A lone tryptophan, on a loop near the target's N-terminus, was the most distinctive residue of this site. The target was a DUF982 domain-containing protein from Rhizobium, and the binder was a nanobody.

Target sequence: MEWDTPIEFDPVILMFHDPDRLLSVRTAIGAANALMKEFPCDDGEEFLAAIKVCLDVVQGNAAPGELRAAIIRAAAEAGITAIAVLH

Starting nanobody: EVQLVESGGGLVQPGRSLTLSCAASGFTVSRALLGWYRQAPGKQRELVAAILARLSTYADSVKGRFTISRDNAKNSIYLQMNSLRPEDTALYYCAAQIDPDTGRAYWGQGTQVTVSS

Computed backbone of the complex, before any changes:
């Protein structure tokens, strides 16, 4: 487990409003920061599931792709448009 | 300047308890990914426990014995270590991931925990 080495996945672009901005999420740390600092609520079912997957990934108990999927679901729950970037 | 300062380590007998503390400055612990790592001589550093939002994760070897917690008012995190075993002997580090652009983790200097008869 090396927090100094990014744990990467194929990017997801999150689209926010007020103001309009785009955030590219491609690492476990980037996902954790987006969830904690950019999401409008911290108590949704998919939000909490994404937090759990962040922790599982940094612990080495889940694959990075599971986190990518989890943040897409959390974004959908929060009304945030997520654009999955293909390989 | 980001700083993490660990304290609370020491020499204890097997079966006893210790509480490690990590005082943070230069950032707010409430919204950060924080954890405790440990490194025994000759081994790679391993993640012992981490906390993000209100959820925590633990290494299998410490589940049920260790508890990570956060005190936002004191800008600190803690590791409660119960039922200590000789294999828990290590240098324990507090760590934080707060910069997604660089991926850089911030580390304390560590506090030694020695579990021995």
């Amino acid at each position: 487990m090396e927090w100094d080495t990014p744990i990467e996945f194929d990017p997801v672009i999150l689209m926010f409003h007020d103001p309009d901005r785009l955030l590219s999420v491609r690492t476990a740390i980037g996902a954790a920061n987006a969830l904690m600092k950019e999401f409008p609520c911290d108590d949704g079912e998919e939000f909490l599931a994404a937090i759990k997957v962040c922790l599982d990934v940094v612990q080495g108990n889940a694959a990075p792709g599971e986190l990518r999927a989890a943040i897409i679901r959390a974004a959908a729950e929060a009304g945030i448009t997520a654009i999955a970037v293909l390989h | 300047e980001v700083q993490l300062v660990e304290s609370g380590g020491g020499l204890v007998q097997p079966g006893r308890s210790l509480t490690l503390s990590c005082a943070a400055s230069g950032f707010t612990v409430s919204r950060a990914l924080l954890g405790w790592y440990r490194q025994a001589p000759g081994k790679q550093r391993e993640l012992v426990a981490a906390i993000l939002a209100r959820l925590s994760t633990y290494a299998d070897s410490v589940k049920g014995r260790f508890t990570i917690s956060r005190d936002n008012a004191k800008n600190s995190i803690y590791l409660q270590m119960n039922s200590l075993r000789p294999e828990d002997t290590a240098l324990y580090y507090c760590a934080a991931q707060i910069d997604p652009d660089t991926g850089r983790a911030y580390w304390g200097q560590g506090t030694q925990v020695t579990v021995s008869s």

All structures and binding outcomes here were predicted by computer, and none was measured. Numbering runs sequentially along each chain, not by an antibody scheme.

In the starting model, binder residues L33, Y37, A95, Q97 and A105 surrounded that tryptophan, target W3. CDR2 lay against a largely hydrophobic helical surface that included target M36, I51 and L55. Each candidate was built on the working design, meaning the best so far, and compared with it.

The first candidate carried four CDR3 changes, Q97->F/I98->Q/P100->I/A105->N. Binder Q97 had contacted target W3 and I29 and hydrogen-bonded to the W3 backbone. I98 had grazed target N33 and K37, P100 had rested on N33, and A105 had met W3 while making a backbone hydrogen bond to target D4. The set was predicted to impair binding. F97 reached target V58 and I100 shifted to target G30, but the hydrogen bonds from positions 97 and 105 vanished, as did the one from binder Y37 to W3. Added hydrophobic contact probably failed to repay these losses, though no single change could be blamed.

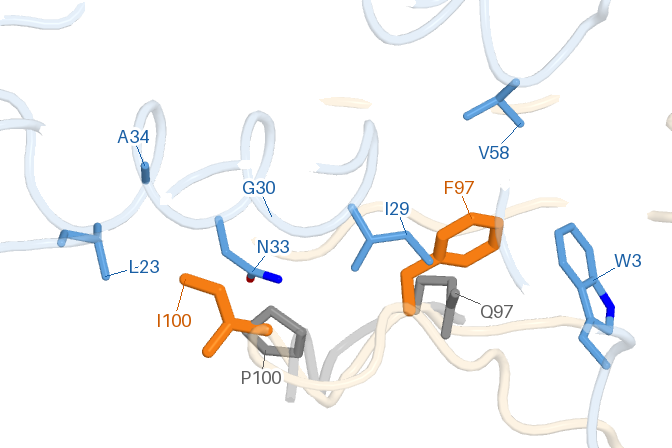
Q97->F and P100->I near target W3, I29, G30, N33 and V58, with old side chains in gray, new ones in orange and target residues in blue. In every panel, a dashed line is a polar contact in that particular model; the discussion ignores those that don't recur across predictions.

S56->T added a methyl group to a CDR2 serine that only brushed target L55. The change was predicted to be neutral and was not kept. Threonine made the same marginal contact, which suggested that the methyl had little to engage.

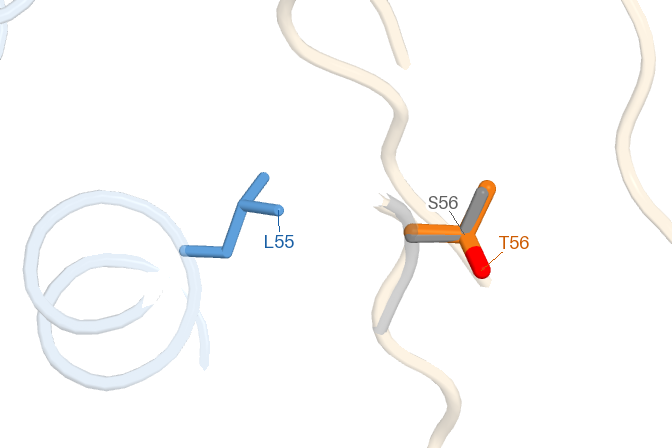
S56->T beside target L55.

Next came L33->V/I51->L/L55->A/S56->V. Binder L33 had leaned on target W3, and binder L55 on target I51 and K52, while binder I51 and S56 had skimmed target L55. The calculation strongly disfavored this candidate, and no reliable binding geometry emerged. Shortening two contacting leucines may have weakened both parts of the interface at once, but their effects were not isolated.

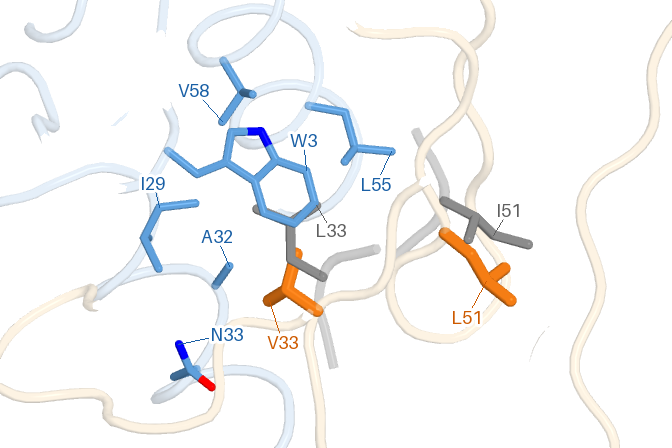
L33->V and I51->L with target W3, I29, A32, N33, L55 and V58.

In CDR1, R31->Y replaced an arginine that lay along target M36 and K37 and hydrogen-bonded to their backbone. This candidate was predicted to bind worse. Tyrosine still covered both residues but made neither bond, and new hydrogen bonds elsewhere did not compensate. A flexible, positive side chain probably suited the backbone carbonyls at this end of the helix better than a rigid ring.

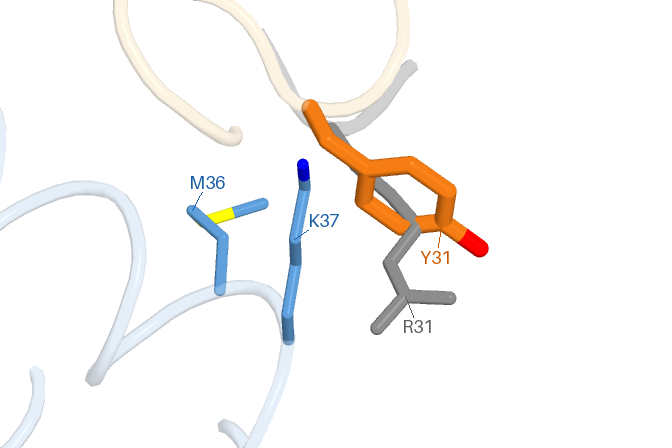
R31->Y next to target M36 and K37.

R104->Y altered a CDR3 arginine in only glancing contact with target D4. The change was predicted to be deleterious. Tyrosine stayed at the fringe of target W3 and D4, so the contacts offered no clear explanation. Loss of positive charge near the target's acidic N-terminus was one possibility.

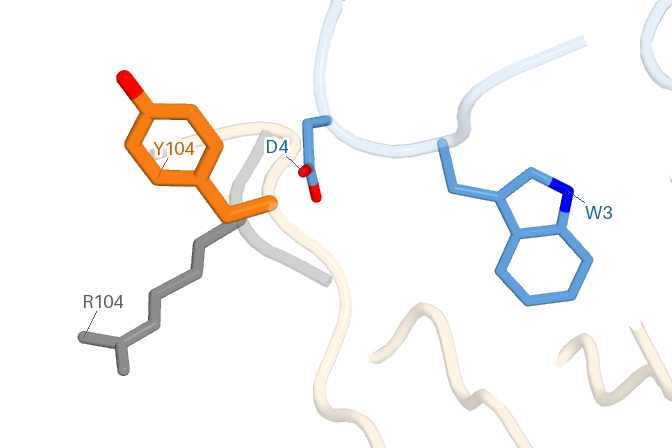
R104->Y near target W3 and D4.

L52->I changed the CDR2 leucine nestled among target A32, M36, I51, C54 and L55. It was predicted to impair binding severely, and the nanobody could no longer be placed with confidence. Isoleucine is as large and as hydrophobic as leucine but branches closer to the backbone, so this pocket appeared to select for shape.

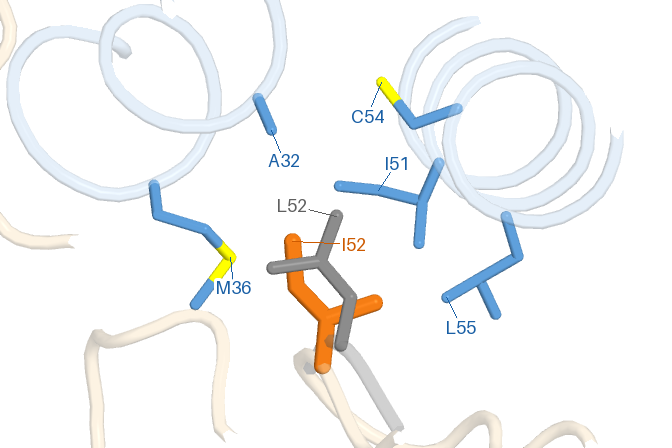
L52->I among target A32, M36, I51, C54 and L55.

With A95->W, the largest side chain replaced a CDR3 alanine whose methyl group sat directly against target W3. The candidate was predicted to bind far worse and gave no dependable model of the complex. The new ring most likely competed for the space that the target's own tryptophan needed.

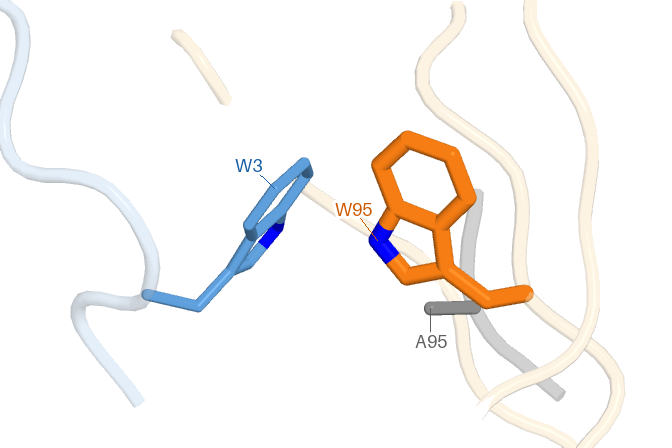
A95->W beside target W3.

A50->L enlarged a CDR2 residue that had scarcely reached target W3 and L55. The calculation disfavored it. Leucine did make firm contact with target W3, L55 and V58, but binder L47 lost target V58 and binder R31 lost target M36. Filling the apparent gap seemed to dislodge other parts of the binder.

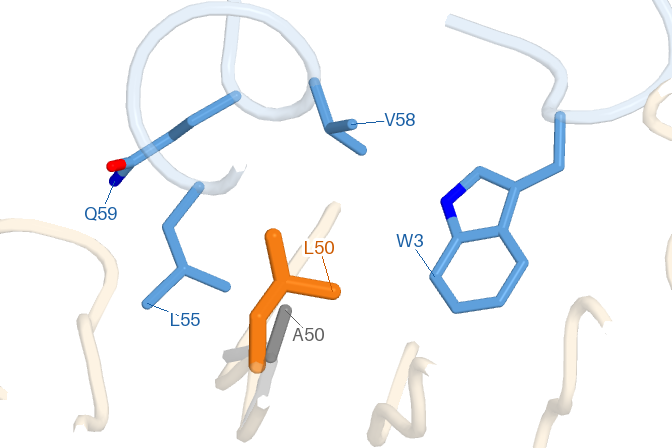
A50->L with target W3, L55, V58 and Q59.

T57->S removed a methyl group from a CDR2 threonine resting on target L55 and Q59. This was predicted to improve binding, and the candidate became the working design. Serine gave up that packing and hydrogen-bonded to Q59, while binder R31 lost its bond to the target K37 backbone. Without the methyl, the hydroxyl may have been freer to face the glutamine amide.

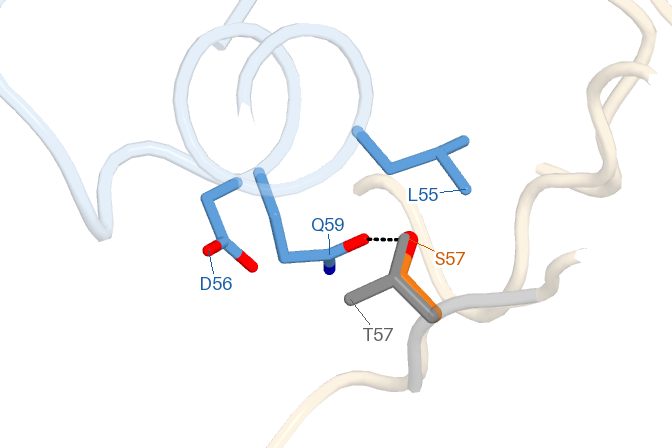
T57->S near target L55, D56 and Q59.

G35->V placed a branched side chain at a CDR1 position just within reach of target W3. The change was predicted to be highly deleterious, leaving the binding geometry unresolved. As at binder position 95, a small residue probably served to leave room for the target's indole ring.

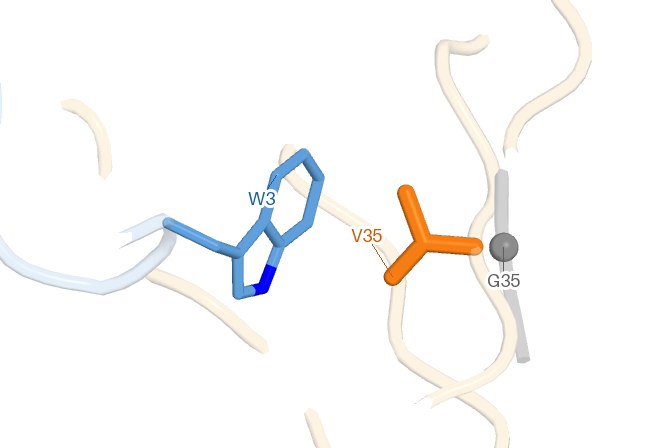
G35->V beside target W3.

R31->K changed the CDR1 arginine, which in the current working design only grazed target M36 and K37. The calculation favored lysine, and it was carried forward. K31 settled against M36. Its slender chain plausibly fitted the methionine more closely while retaining the positive charge that tyrosine had lacked.

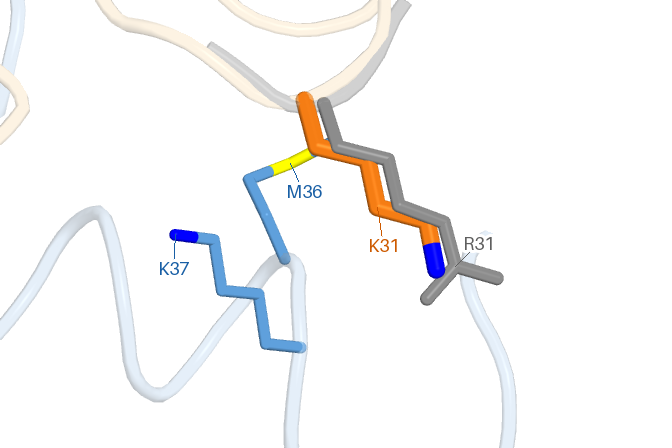
R31->K next to target M36 and K37.

Another candidate combined L33->I/A59->R/T102->R/G103->T. At this stage binder L33 lightly touched target I29, L55 and V58. Binder A59 and G103 skimmed target Q59 and D4, respectively, and T102 had no consistent partner. The combination was predicted to bind worse. I33 made closer contact with target W3, I29 and V58, while the other three remained peripheral. These contacts did not account for the decline.

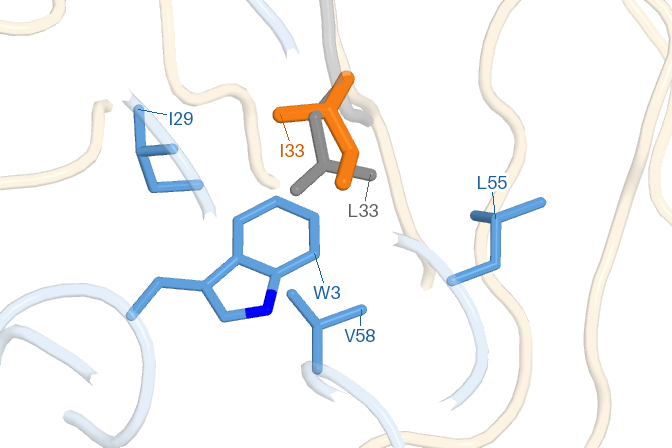
L33->I among target W3, I29, L55 and V58.

K31->R/L55->A/P100->E/G103->D involved all three CDRs. Binder K31 had rested on target M36, binder L55 on target I51 and K52, and P100 on target N33, with G103 at the edge of target D4. Binding was predicted to be greatly impaired. R31 and A55 made only faint contacts, E100 made no lasting one, and binder R54 left target L48, although D103 gained target P6. Losing packing at several places together was the likely cost.

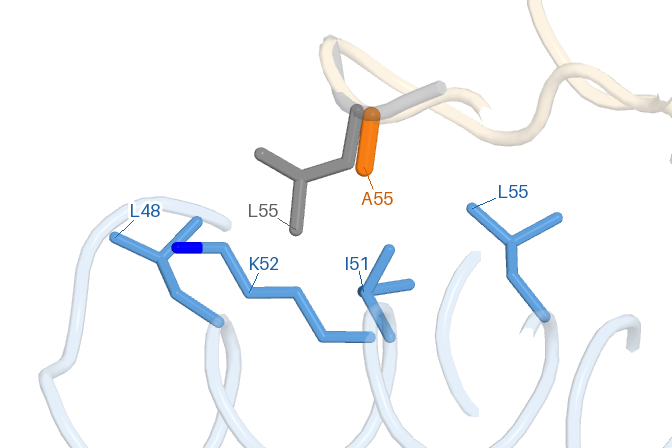
Binder L55->A facing target L48, I51, K52 and L55.

In A53->G/S56->T/I98->H/G103->D, binder A53 had been seated against target M36 and I51, whereas S56, I98 and G103 had merely brushed target L55, N33 and D4, respectively. The set was predicted to be beneficial, and all four changes entered the working design. G53 kept little contact, but the H98 backbone hydrogen-bonded to target K37, D103 met target P6, and binder W107 reached target M1. Gains around CDR3 may have outweighed the lost alanine contact, although no one change could be credited.

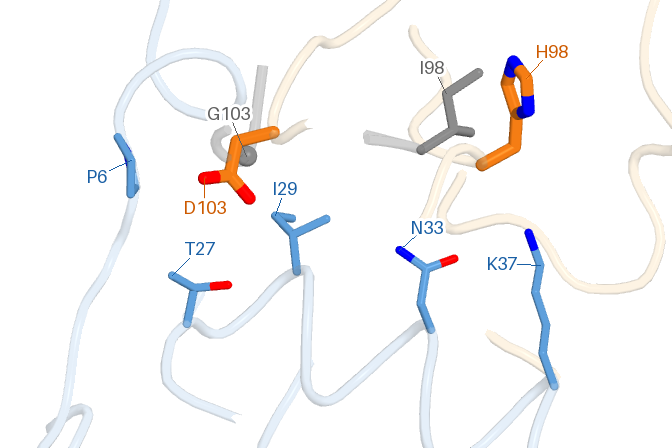
G103->D and I98->H with target P6, T27, I29, N33 and K37.

L52->I was then tried on this new background, where the leucine still occupied the pocket of target A32, M36, I51, C54 and L55. It was again strongly disfavored by the calculation. This time the model showed isoleucine touching M36, I51 and L55 but missing A32 and C54, and binder R45 and W107 lost target M1. This supported the inference that leucine's shape reached parts of the pocket that its isomer could not.

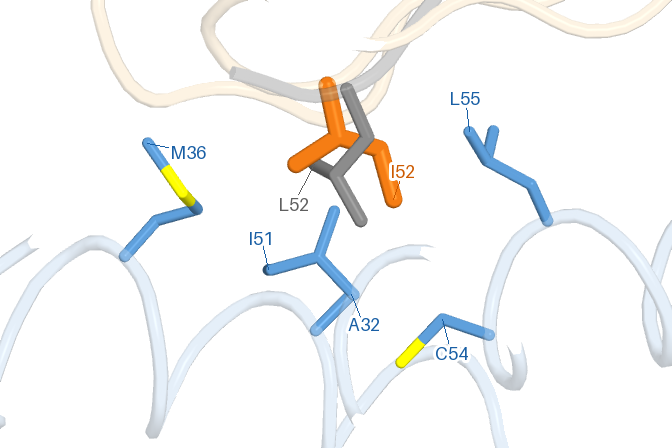
L52->I with target A32, M36, I51, C54 and L55 around it.

The candidate L52->R/R54->Y/L55->K/P100->S changed the same leucine and three other contacting residues. Binder R54 had formed a salt bridge and a hydrogen bond with target D42 and touched target L48. Binder L55 had covered target I51 and K52, and P100 had met target N33. The candidate was predicted to bind much worse, with no trustworthy placement on the target. A charge in the hydrophobic pocket and a lysine beside target K52 were both plausible penalties, but they could not be separated from the other changes.

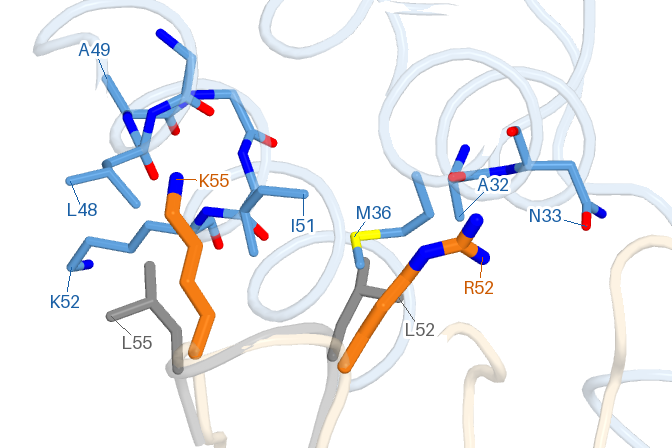
L52->R and L55->K, laid onto the earlier design's pose, near target A32, M36, L48, I51 and K52.

Q97->S shortened a CDR3 glutamine that by now lay against target I29. The change was predicted to improve binding and was retained. Serine hydrogen-bonded to target N33, binder L33 closed onto target I29 and A32, and binder Y37 bonded to the backbone of target M1 as binder W107 lost that residue. A small polar side chain apparently supplied a partner for N33 while letting its neighbors approach the helix.

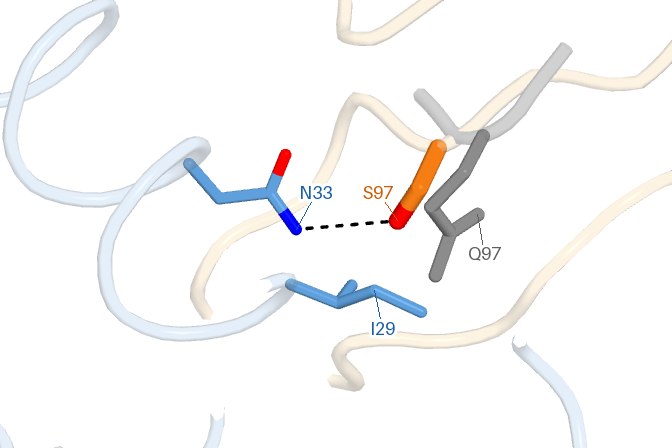
Q97->S near target I29 and N33.

Y58->Q replaced a CDR2 tyrosine that had only a slight contact with target Q59. The predicted effect was neutral, so tyrosine stayed. Glutamine touched Q59 just as lightly, suggesting that neither side chain contributed much.

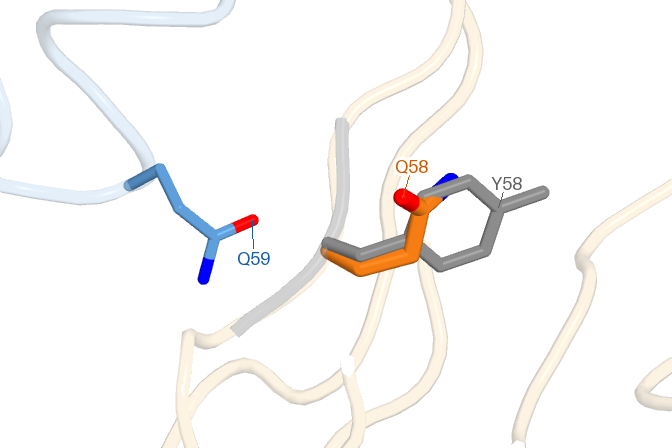
Y58->Q beside target Q59.

S97->I exchanged the serine bonded to target N33 for a branched hydrophobic residue. It was predicted to be strongly deleterious. Isoleucine contacted target W3 and I29 but could not make the serine's hydrogen bond. Binder L33 also lost target I29 and A32, and binder H98 lost its backbone bond to N33. Bulk here seemed to cost more than it gained, consistent with the glutamine and with the earlier set containing phenylalanine.

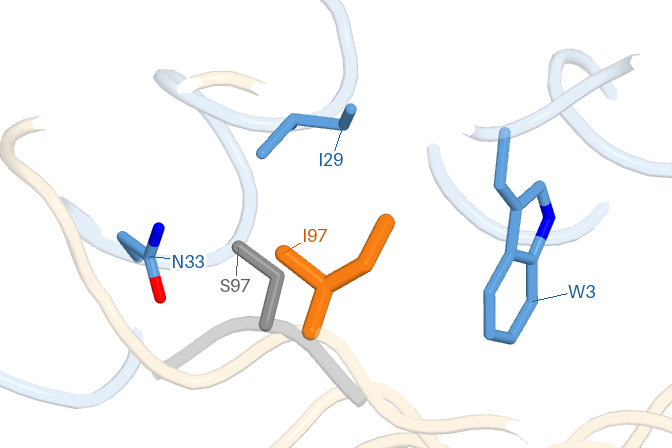
S97->I among target W3, I29 and N33.

The best design overall was the one produced by Q97->S. It carried R31->K/A53->G/S56->T/T57->S/Q97->S/I98->H/G103->D and was predicted to bind far better than the starting nanobody, with a confidently modelled interface.

Final nanobody: EVQLVESGGGLVQPGRSLTLSCAASGFTVSKALLGWYRQAPGKQRELVAAILGRLTSYADSVKGRFTISRDNAKNSIYLQMNSLRPEDTALYYCAASHDPDTDRAYWGQGTQVTVSS

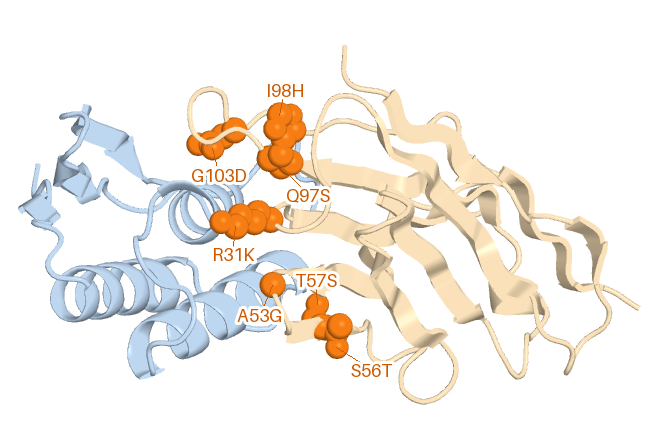
The whole final complex, with the target in pale blue, the binder in pale orange and side chains that differ from the start as orange spheres.

Taken together, the predictions favored a binder that enclosed target W3 without crowding it. Binder L33, Y37, A95 and A105 lined that space, with Y37 also supplying a hydrogen bond, and positions 35, 50 and 95 did best when left small. On the helical surface, the predictions favored leucine at binder position 52. The neighboring binder L55 covered target I51 and K52 and appeared valuable too, although it was only ever replaced alongside other changes.

Around these hydrophobic contacts, the calculation preferred serine at binder position 57 for target Q59, serine at 97 for target N33, and lysine at 31 against target M36 and K37. In the final model, target N33 also drew hydrogen bonds from binder H98, D99 and D103 and lay against binder P100. Salt bridges joined binder R45 to target E2 and binder D101 to target R21, though neither was tested directly. The changes to avoid, by these predictions, were added bulk around target W3, tyrosine at binder position 31 or 104, a large hydrophobic residue at 97, and even so modest a substitute as isoleucine for the leucine at 52.